Nanobody variants against a thiopurine S-methyltransferase

The target was thiopurine S-methyltransferase from Verrucomicrobiota.

Target sequence: MQINKERDWESFYQANELSWDYGEASPGLVDFLSSSRNEIPLGRALVPGCGRGHDARALAEAGWNVLGMDIAPSSIPMAKQLATENGLEIDFQLGDFLSEKPTIQFDLIFEHTLFCAINPNKREDYIQATKNWLKPRGQYLAVNYIITEDDGEPPFSTSAEELDIKFRPFFNLVNRWVPRSFENRQDKELMNLWSLN

Starting nanobody, numbered sequentially along the chain: ELQLVESGGGLVQAGGSLTVSCAASGRNFRYYTMGWSRQAPGKERELVAGITTLGRTKYADTVKGRFTISRDNAKNTLYLQMNSLKPEDTAMYYCAANVGWQGEGGKPYWGQGTQVTVSG

Co-folded model of the target and the binder:
């Protein structure tokens, strides 16, 4: 068995096995948008790994101009349908955040458990992608899933120390805190706000 | 989950000094924004000092220059050094996590409080 084999995310949509999808936005994001909104000027936001668009819709409702991106083709029409059903205009794009070349840059990138889903040997590519999609002084907000051991499959292990080693060469840490989480993720999530140098 | 227990309250004369402490148990103390609130009899609870996970501090105008908040992440302990105490500072002092002006959100946690009484 090959270590760190790429997961076929589309196959999970085809099987309707979406265990990561709780039907609503991250509780940490919801709290951030309602209490920290005055600290980040509204603008354009990118949600890589957007899935069915729950977080993208939360950002749009808070006034962000949102692009959702996902590698799984099935997620895109689902995300578009849910946005329409909620009266929201949100762009959703099929694409690979790591390899797609930006045609525009964003004021904010928000990710929810995407870093832990990326093969660890591509984490430096993830840092570079995050830089490339952000405007100068743009901000990266993450709800990171923090576990100490994995079985060679997503979610992969990481730590605050690893995030610091990888992000601090290019980003300034603005804040880091324990967010409110879905019950089964309590004490396993850390929220990080980074500003691009 | 975080549990918070305050200590160090007591009776002190006006102009005096006192340090109150908050011992935290549970995980990830270093990743909580922490603060002190106080509630005087018949008044609403008010924030008096806050400290972020990165060490940035903020104070209510009524205590600025007199109170100093600090944290020791190795000991899971939050402190409030109170100098030049006034009778108006008499209140129950509460340690809090994820409560403050910085607006990060998260589930709030509160201690039981420790009484500070300033006579004179």
């Amino acid at each position: 068995m090959q270590i760190n084999k790429e997961r076929d995310w589309e196959s999970f949509y085809q099987a309707n096995e979406l265990s990561w999808d709780y039907g609503e936005a991250s509780p940490g994001l919801v709290d951030f948008l309602s209490s920290s909104r005055n600290e980040i000027p509204l603008g354009r936001a990118l949600v890589p790994g957007c899935g069915r668009g729950h977080d993208a819709r939360a950002l749009a409702e808070a006034g962000w101009n949102v692009l959702g991106m996902d590698i799984a083709p099935s997620s895109i029409p689902m995300a578009k349908q849910l946005a329409t059903e909620n009266g929201l205009e949100i762009d959703f794009q099929l694409g690979d955040f790591l390899s797609e070349k930006p045609t525009i840059q964003f004021d904010l990138i928000f990710e929810h458990t995407l870093f832990c889903a990326i093969n660890p040997n591509k984490r430096e590519d993830y840092i570079q992608a995050t830089k490339n999609w952000l405007k100068p002084r743009g901000q990266y907000l993450a709800v990171n899933y923090i576990i100490t051991e994995d079985d060679g499959e997503p979610p992969f292990s990481t730590s605050a120390e690893e995030l610091d080693i990888k992000f601090r060469p290019f980003f300034n840490l603005v804040n880091r805190w324990v967010p409110r989480s879905f019950e089964n993720r309590q004490d396993k999530e850390l929220m990080n706000l980074w500003s691009l140098n | 989950e975080l549990q918070l227990v305050e200590s160090g309250g007591g009776l002190v004369q006006a102009g005096g000094s006192l340090t109150v402490s908050c011992a935290a148990s549970g995980r990830n103390f270093r990743y909580y924004t922490m603060g002190w609130s106080r509630q005087a009899p018949g008044k609403e609870r008010e924030l008096v000092a806050g400290i972020t996970t990165l060490g940035r501090t903020k104070y209510a105008d009524t205590v600025k220059g007199r109170f100093t908040i600090s944290r020791d992440n190795a000991k899971n302990t939050l402190y409030l050094q109170m100098n030049s105490l006034k009778p108006e500072d008499t209140a129950m002092y509460y340690c809090a996590a994820n409560v403050g002006w910085q607006g990060e959100g998260g589930k709030p946690y509160w201690g039981q409080g420790t009484q500070v009484t300033v006579s004179g």

All structures and mutation effects were computed, not measured experimentally.

The model suggested that Tyr32→Ala left affinity lower than in the starting design, which served as the reference. In CDR1, Tyr32 had packed against target Val178. Alanine gave no reliable binding pose, possibly because its methyl group could not replace the ring against this nonpolar side chain.

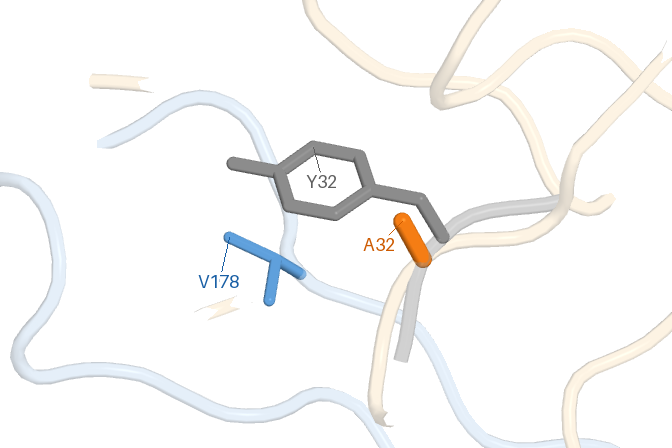
Tyr32→Ala near target Val178, with the old side chain gray, the new one orange and the target blue. In every panel, a dashed line is a polar contact in that particular model; the text goes by what most predictions agree on, which may be fewer bonds.

Following Trp101→Phe in CDR3, predicted affinity was maintained. The tryptophan had no persistent target contact, while the phenylalanine's backbone hydrogen-bonded to target Arg37. That bond brought no evident benefit, and tryptophan was kept.

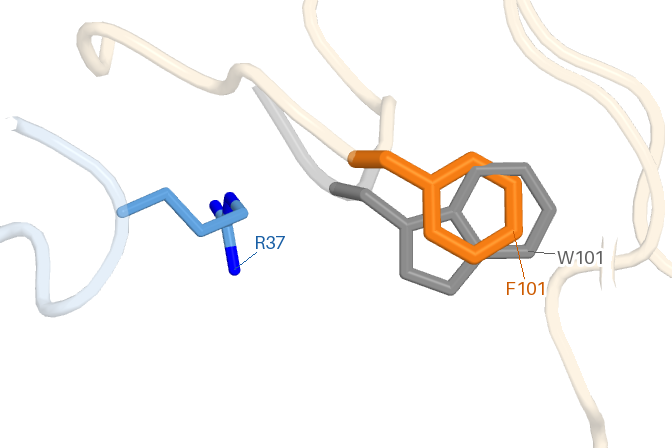
Trp101→Phe near target Arg37.

For the Tyr32→Val variant, computed binding strength shrank sharply. No dependable pose emerged. Valine is hydrophobic but short, suggesting that nonpolar character alone was insufficient against target Val178.

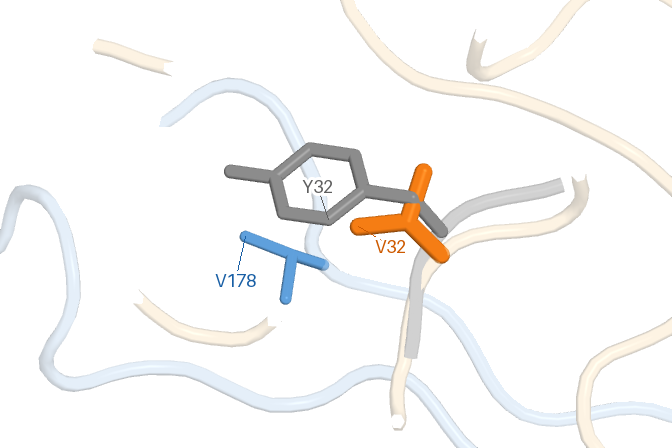
Tyr32→Val near target Val178.

Introducing Tyr32→Pro greatly decreased predicted affinity, and the binder could not be placed with confidence. Besides removing the ring from target Val178, proline may have distorted CDR1 by restricting its backbone.

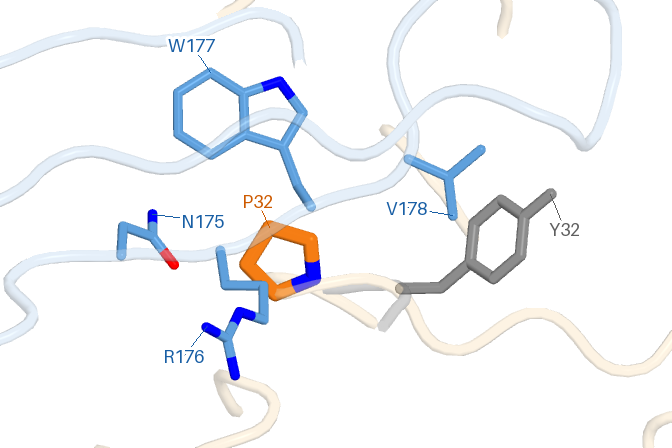
Tyr32→Pro laid onto the reference pose, with target Asn175, Arg176, Trp177 and Val178.

With Gly106→Leu, the modelled complex seemed much more loosely bound. The backbone of this CDR3 glycine had hydrogen-bonded to target Asp31, whereas the variant's pose was uncertain. Leucine may have crowded the site or disfavored a loop shape accessible to glycine.

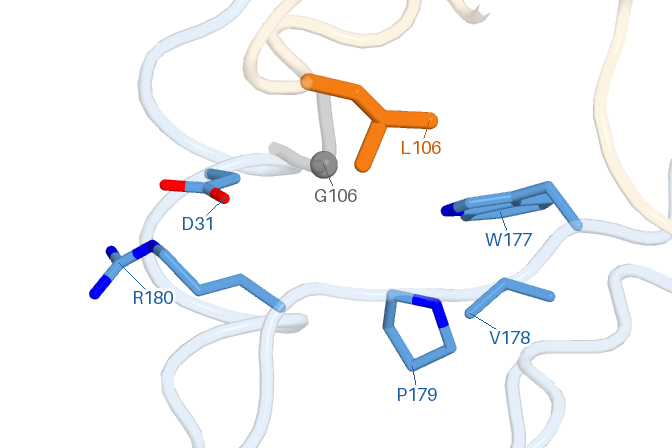
Gly106→Leu with target Asp31 and Trp177 through Arg180.

The model indicated that Asn28→Trp raised affinity. In CDR1, asparagine had only grazed target Val178 and Asp187, but tryptophan packed against both and against target Ile146, Lys188, Glu189 and Leu190. Its broad indole ring probably buried surface that the small polar side chain had left exposed. Elsewhere, the binder's backbone gained a hydrogen bond from Trp101 to target Arg37 and lost one from Gly103 to target Ser35. This variant became the reference.

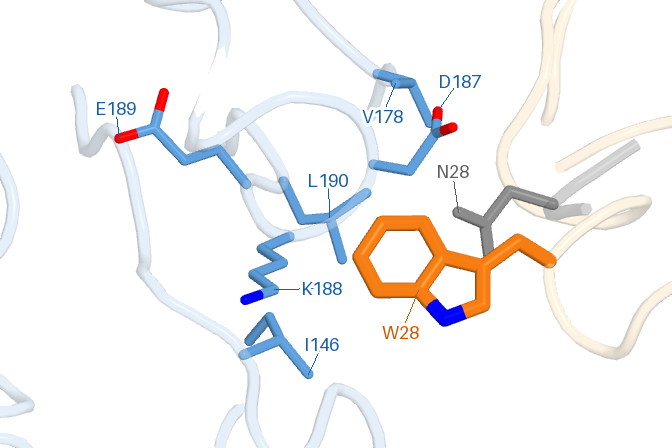
Asn28→Trp with target Ile146, Val178 and Asp187 through Leu190.

Relative to the new reference, expected affinity held steady after Thr52→Ser. Neither residue made lasting target contact from this CDR2 position, consistent with a dispensable methyl group. The mutation was not carried forward.

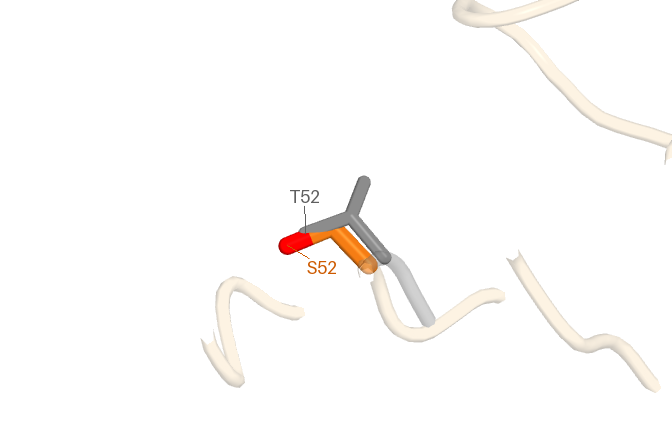
Thr52→Ser, with no target residue close enough to be drawn.

For Tyr32→Val in the Trp28 background, predicted binding weakened. Tyrosine had packed against target Val178 and hydrogen-bonded to target Asp187, while valine only brushed target Arg176, Trp177 and Val178. The pose shifted, and binder Tyr31, Thr53 and Trp101 lost hydrogen bonds. New ones, from binder Arg27 to the target backbone and binder Tyr31 to target Glu161, apparently did not compensate. The penalty was smaller than in the starting design, perhaps because Trp28 supplied another anchor.

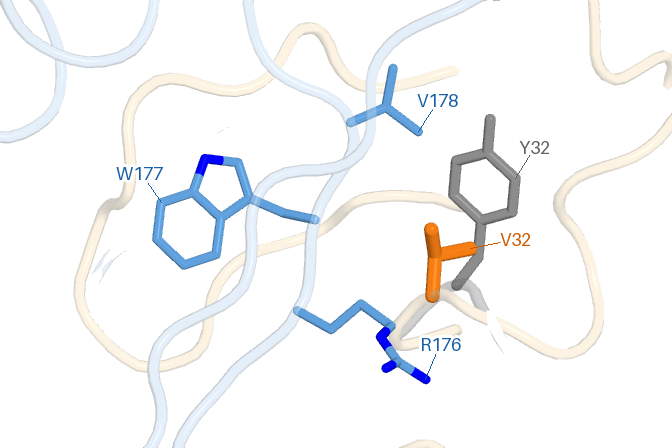
Tyr32→Val with the old binder laid onto the new pose, near target Arg176, Trp177 and Val178.

Introducing Tyr109→His into CDR3 left computed affinity essentially unchanged. Tyrosine had made only glancing contact with target Gln186 and Asp187, and histidine made no consistent contact, so there was probably little to lose. Tyr109 was retained.

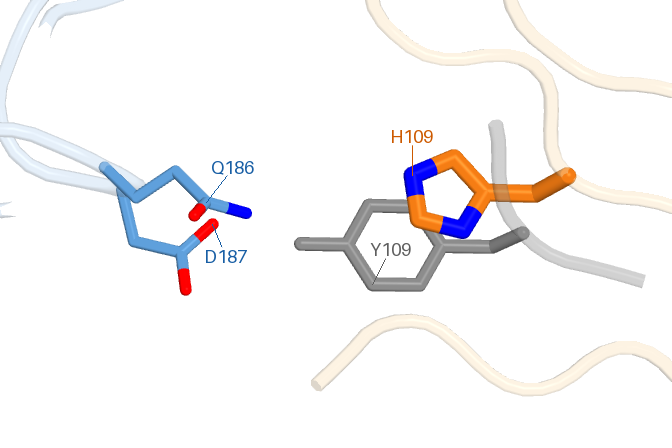
Tyr109→His near target Gln186 and Asp187.

With Trp101→Glu, the predicted complex seemed about as tightly bound. The backbone hydrogen bond to target Arg37 gave way to a marginal contact. Placing a negative charge near this arginine offered no apparent advantage, and the reference stood.

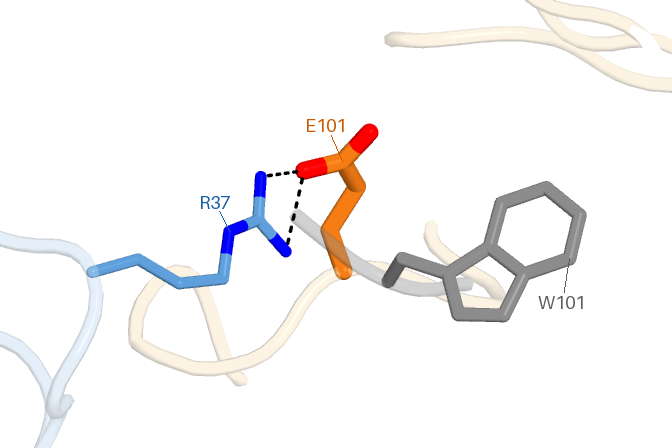
Trp101→Glu near target Arg37.

The model suggested that Tyr32→Leu left affinity far lower. Tyrosine had engaged target Val178 and Asp187, but leucine yielded no reliable pose. Together with alanine, valine and proline, this pointed to a need for tyrosine's flat ring, its hydroxyl or both.

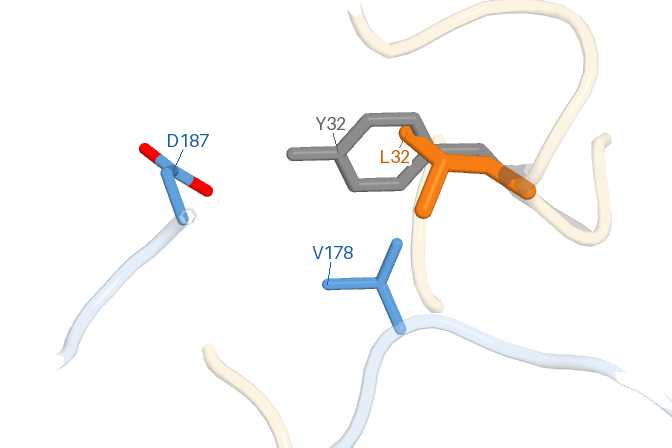
Tyr32→Leu laid onto the reference pose, near target Val178 and Asp187.

Predicted affinity increased following Asn98→Gly in CDR3. Asparagine had lightly touched target Val178, glycine had no stable contact, and binder Trp101 lost its backbone bond to target Arg37. These contacts did not explain the gain, although glycine may have eased the loop's conformation. The variant, carrying Trp28 and Gly98, became the reference.

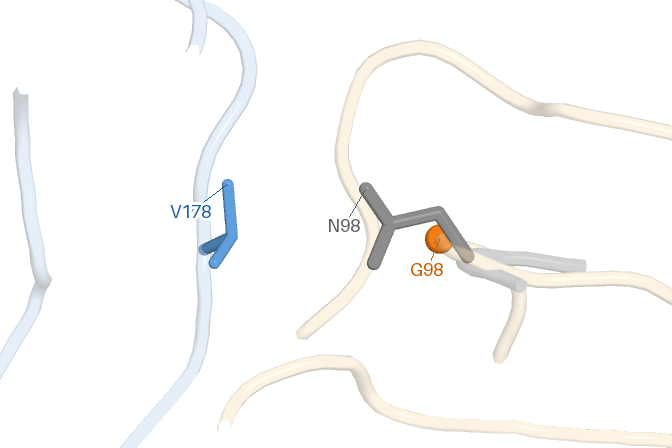
Asn98→Gly near target Val178.

For the Gly103→His variant, modelled binding strength fell steeply. In the current reference, this CDR3 glycine again formed a backbone hydrogen bond to target Ser35. Histidine instead rested against target Phe32, and binder Glu104 lost its packing with target Trp177. Accommodating the ring may have displaced the adjoining loop.

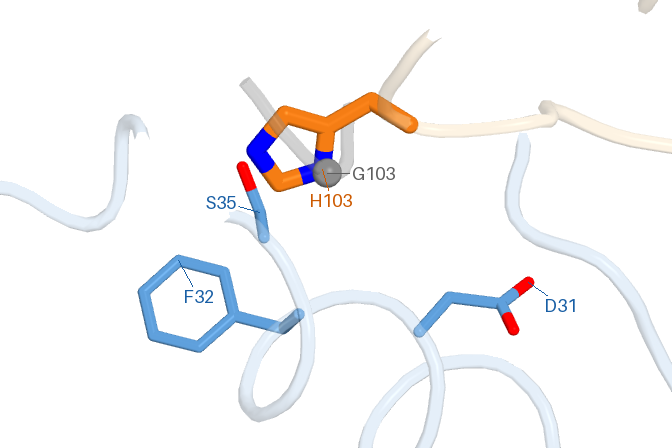
Gly103→His with target Asp31, Phe32 and Ser35.

Introducing Tyr31→Ile into CDR1 greatly reduced expected affinity. Tyrosine had packed against target Ala160, Arg176 and Leu190, while its backbone hydrogen-bonded to that of target Val178. The variant had no well-defined pose. The shorter, branched isoleucine probably could not span the same surface and may have disturbed the backbone pairing.

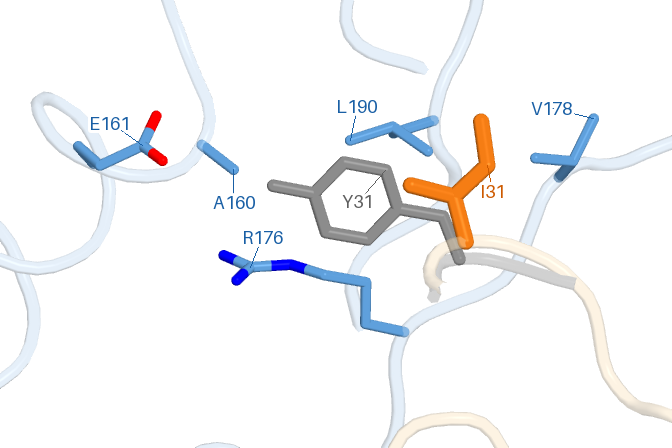
Tyr31→Ile laid onto the reference pose, with target Ala160, Glu161, Arg176, Val178 and Leu190.

With Trp28→Tyr, the computed complex seemed far more loosely bound. Tryptophan's extensive packing on target Ile146, Val178 and Asp187 through Leu190 dwindled to a faint contact with Asp187. The patch therefore appeared to require the size and shape of indole, beyond aromatic character alone.

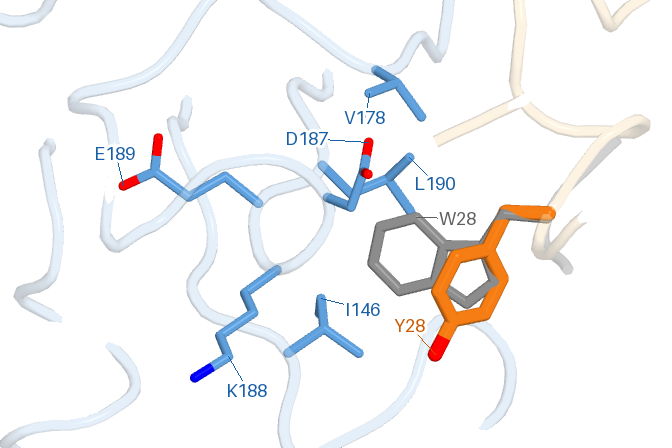
Trp28→Tyr with target Ile146, Val178 and Asp187 through Leu190.

According to the model, Thr53→Tyr left affinity much lower. This CDR2 threonine had hydrogen-bonded to the backbone of target Arg176, and no trustworthy pose was found for the variant. Tyrosine holds its hydroxyl at the end of a bulky ring, which probably did not fit so close to the target strand.

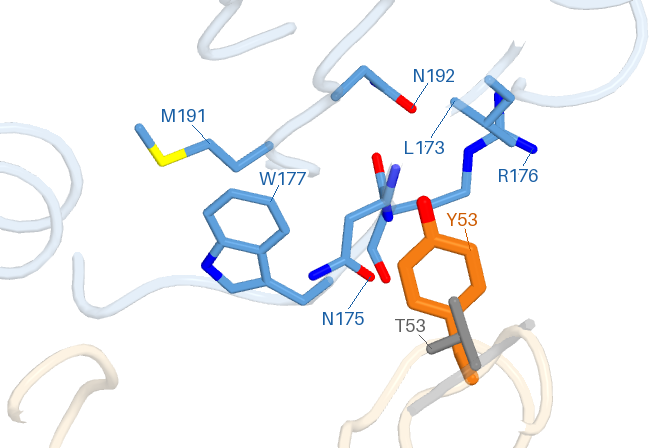
Thr53→Tyr laid onto the reference pose, with target residues including Asn175, Arg176 and Trp177.

Following Gly105→Phe in CDR3, predicted affinity decreased sharply. Both residues only skimmed target Trp177 through Arg180, while binder Leu54 lost its packing against target Leu173. The local contacts did not account for so large a penalty, which may have reflected strain in the loop.

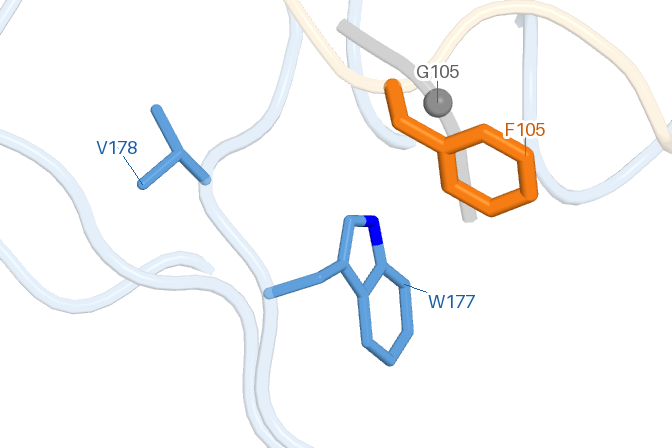
Gly105→Phe near target Trp177 and Val178.

For the Lys107→Tyr variant, computed binding strength grew greatly. The CDR3 lysine had packed against target Gln186, whereas tyrosine made no sustained contact and the pose shifted. Binder Tyr31 gained packing with target Trp177, and binder Thr53 and Leu54 engaged target Asn175 through a hydrogen bond and packing, respectively. Hydrogen bonds were lost from binder Glu1 and Tyr32 to target Asp187, and from Thr53 to the backbone of target Arg176. The benefit was thus probably indirect, arising from a better seating along the target strand. This variant became the reference.

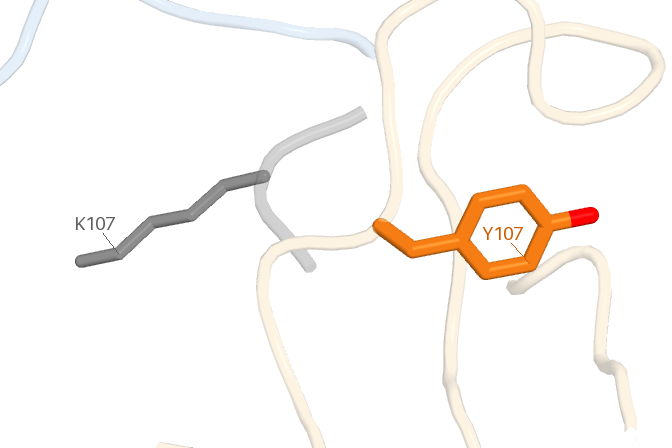
Lys107→Tyr with the old binder laid onto the new pose and no target residue close enough to be drawn.

The best design overall was Asn28→Trp + Asn98→Gly + Lys107→Tyr, which had a confidently modelled interface and was predicted to bind far more strongly than the starting nanobody.

Final sequence: ELQLVESGGGLVQAGGSLTVSCAASGRWFRYYTMGWSRQAPGKERELVAGITTLGRTKYADTVKGRFTISRDNAKNTLYLQMNSLKPEDTAMYYCAAGVGWQGEGGYPYWGQGTQVTVSG

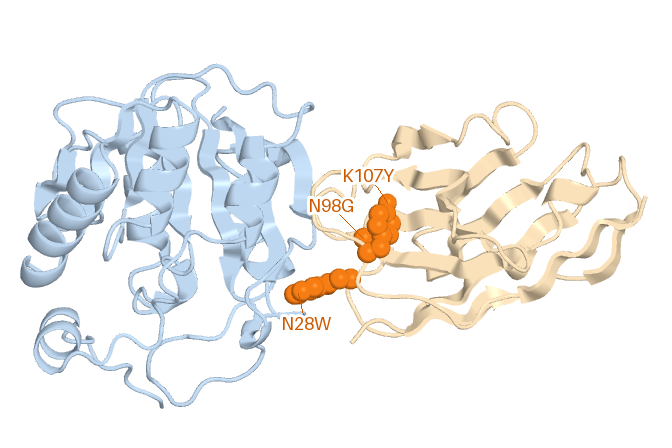
The final complex, with the target pale blue, the binder pale orange and the side chains that differ from the start as orange spheres.

Overall, the predictions favored a binder that covered the target strand around Asn175 to Trp177 and the neighboring loop residue Val178. In CDR1, this meant tryptophan at position 28 for the patch containing target Ile146 and Leu190, tyrosine at 31 for packing and backbone pairing, and tyrosine at 32 against target Val178. In CDR2, the small polar Thr53 and nonpolar Leu54 met target Asn175. In the final pose, CDR3 added Val99 against target Val178 through Arg180, a backbone bond from Gly100 to target Val178, Trp101 against target Phe32, Asn175, Trp177 and Leu193, and hydrogen bonds from Tyr109 to target Gln186 and Asp187. Binder positions 101 and 109 had tolerated substitution, but were tested only before they made these contacts.

The predictions also favored glycine at binder position 98 and tyrosine at 107, apparently for indirect reasons. They disfavored aliphatic replacements for Tyr31 or Tyr32, a smaller ring at 28, a bulky ring at 53, and large side chains in place of Gly103, Gly105 or Gly106.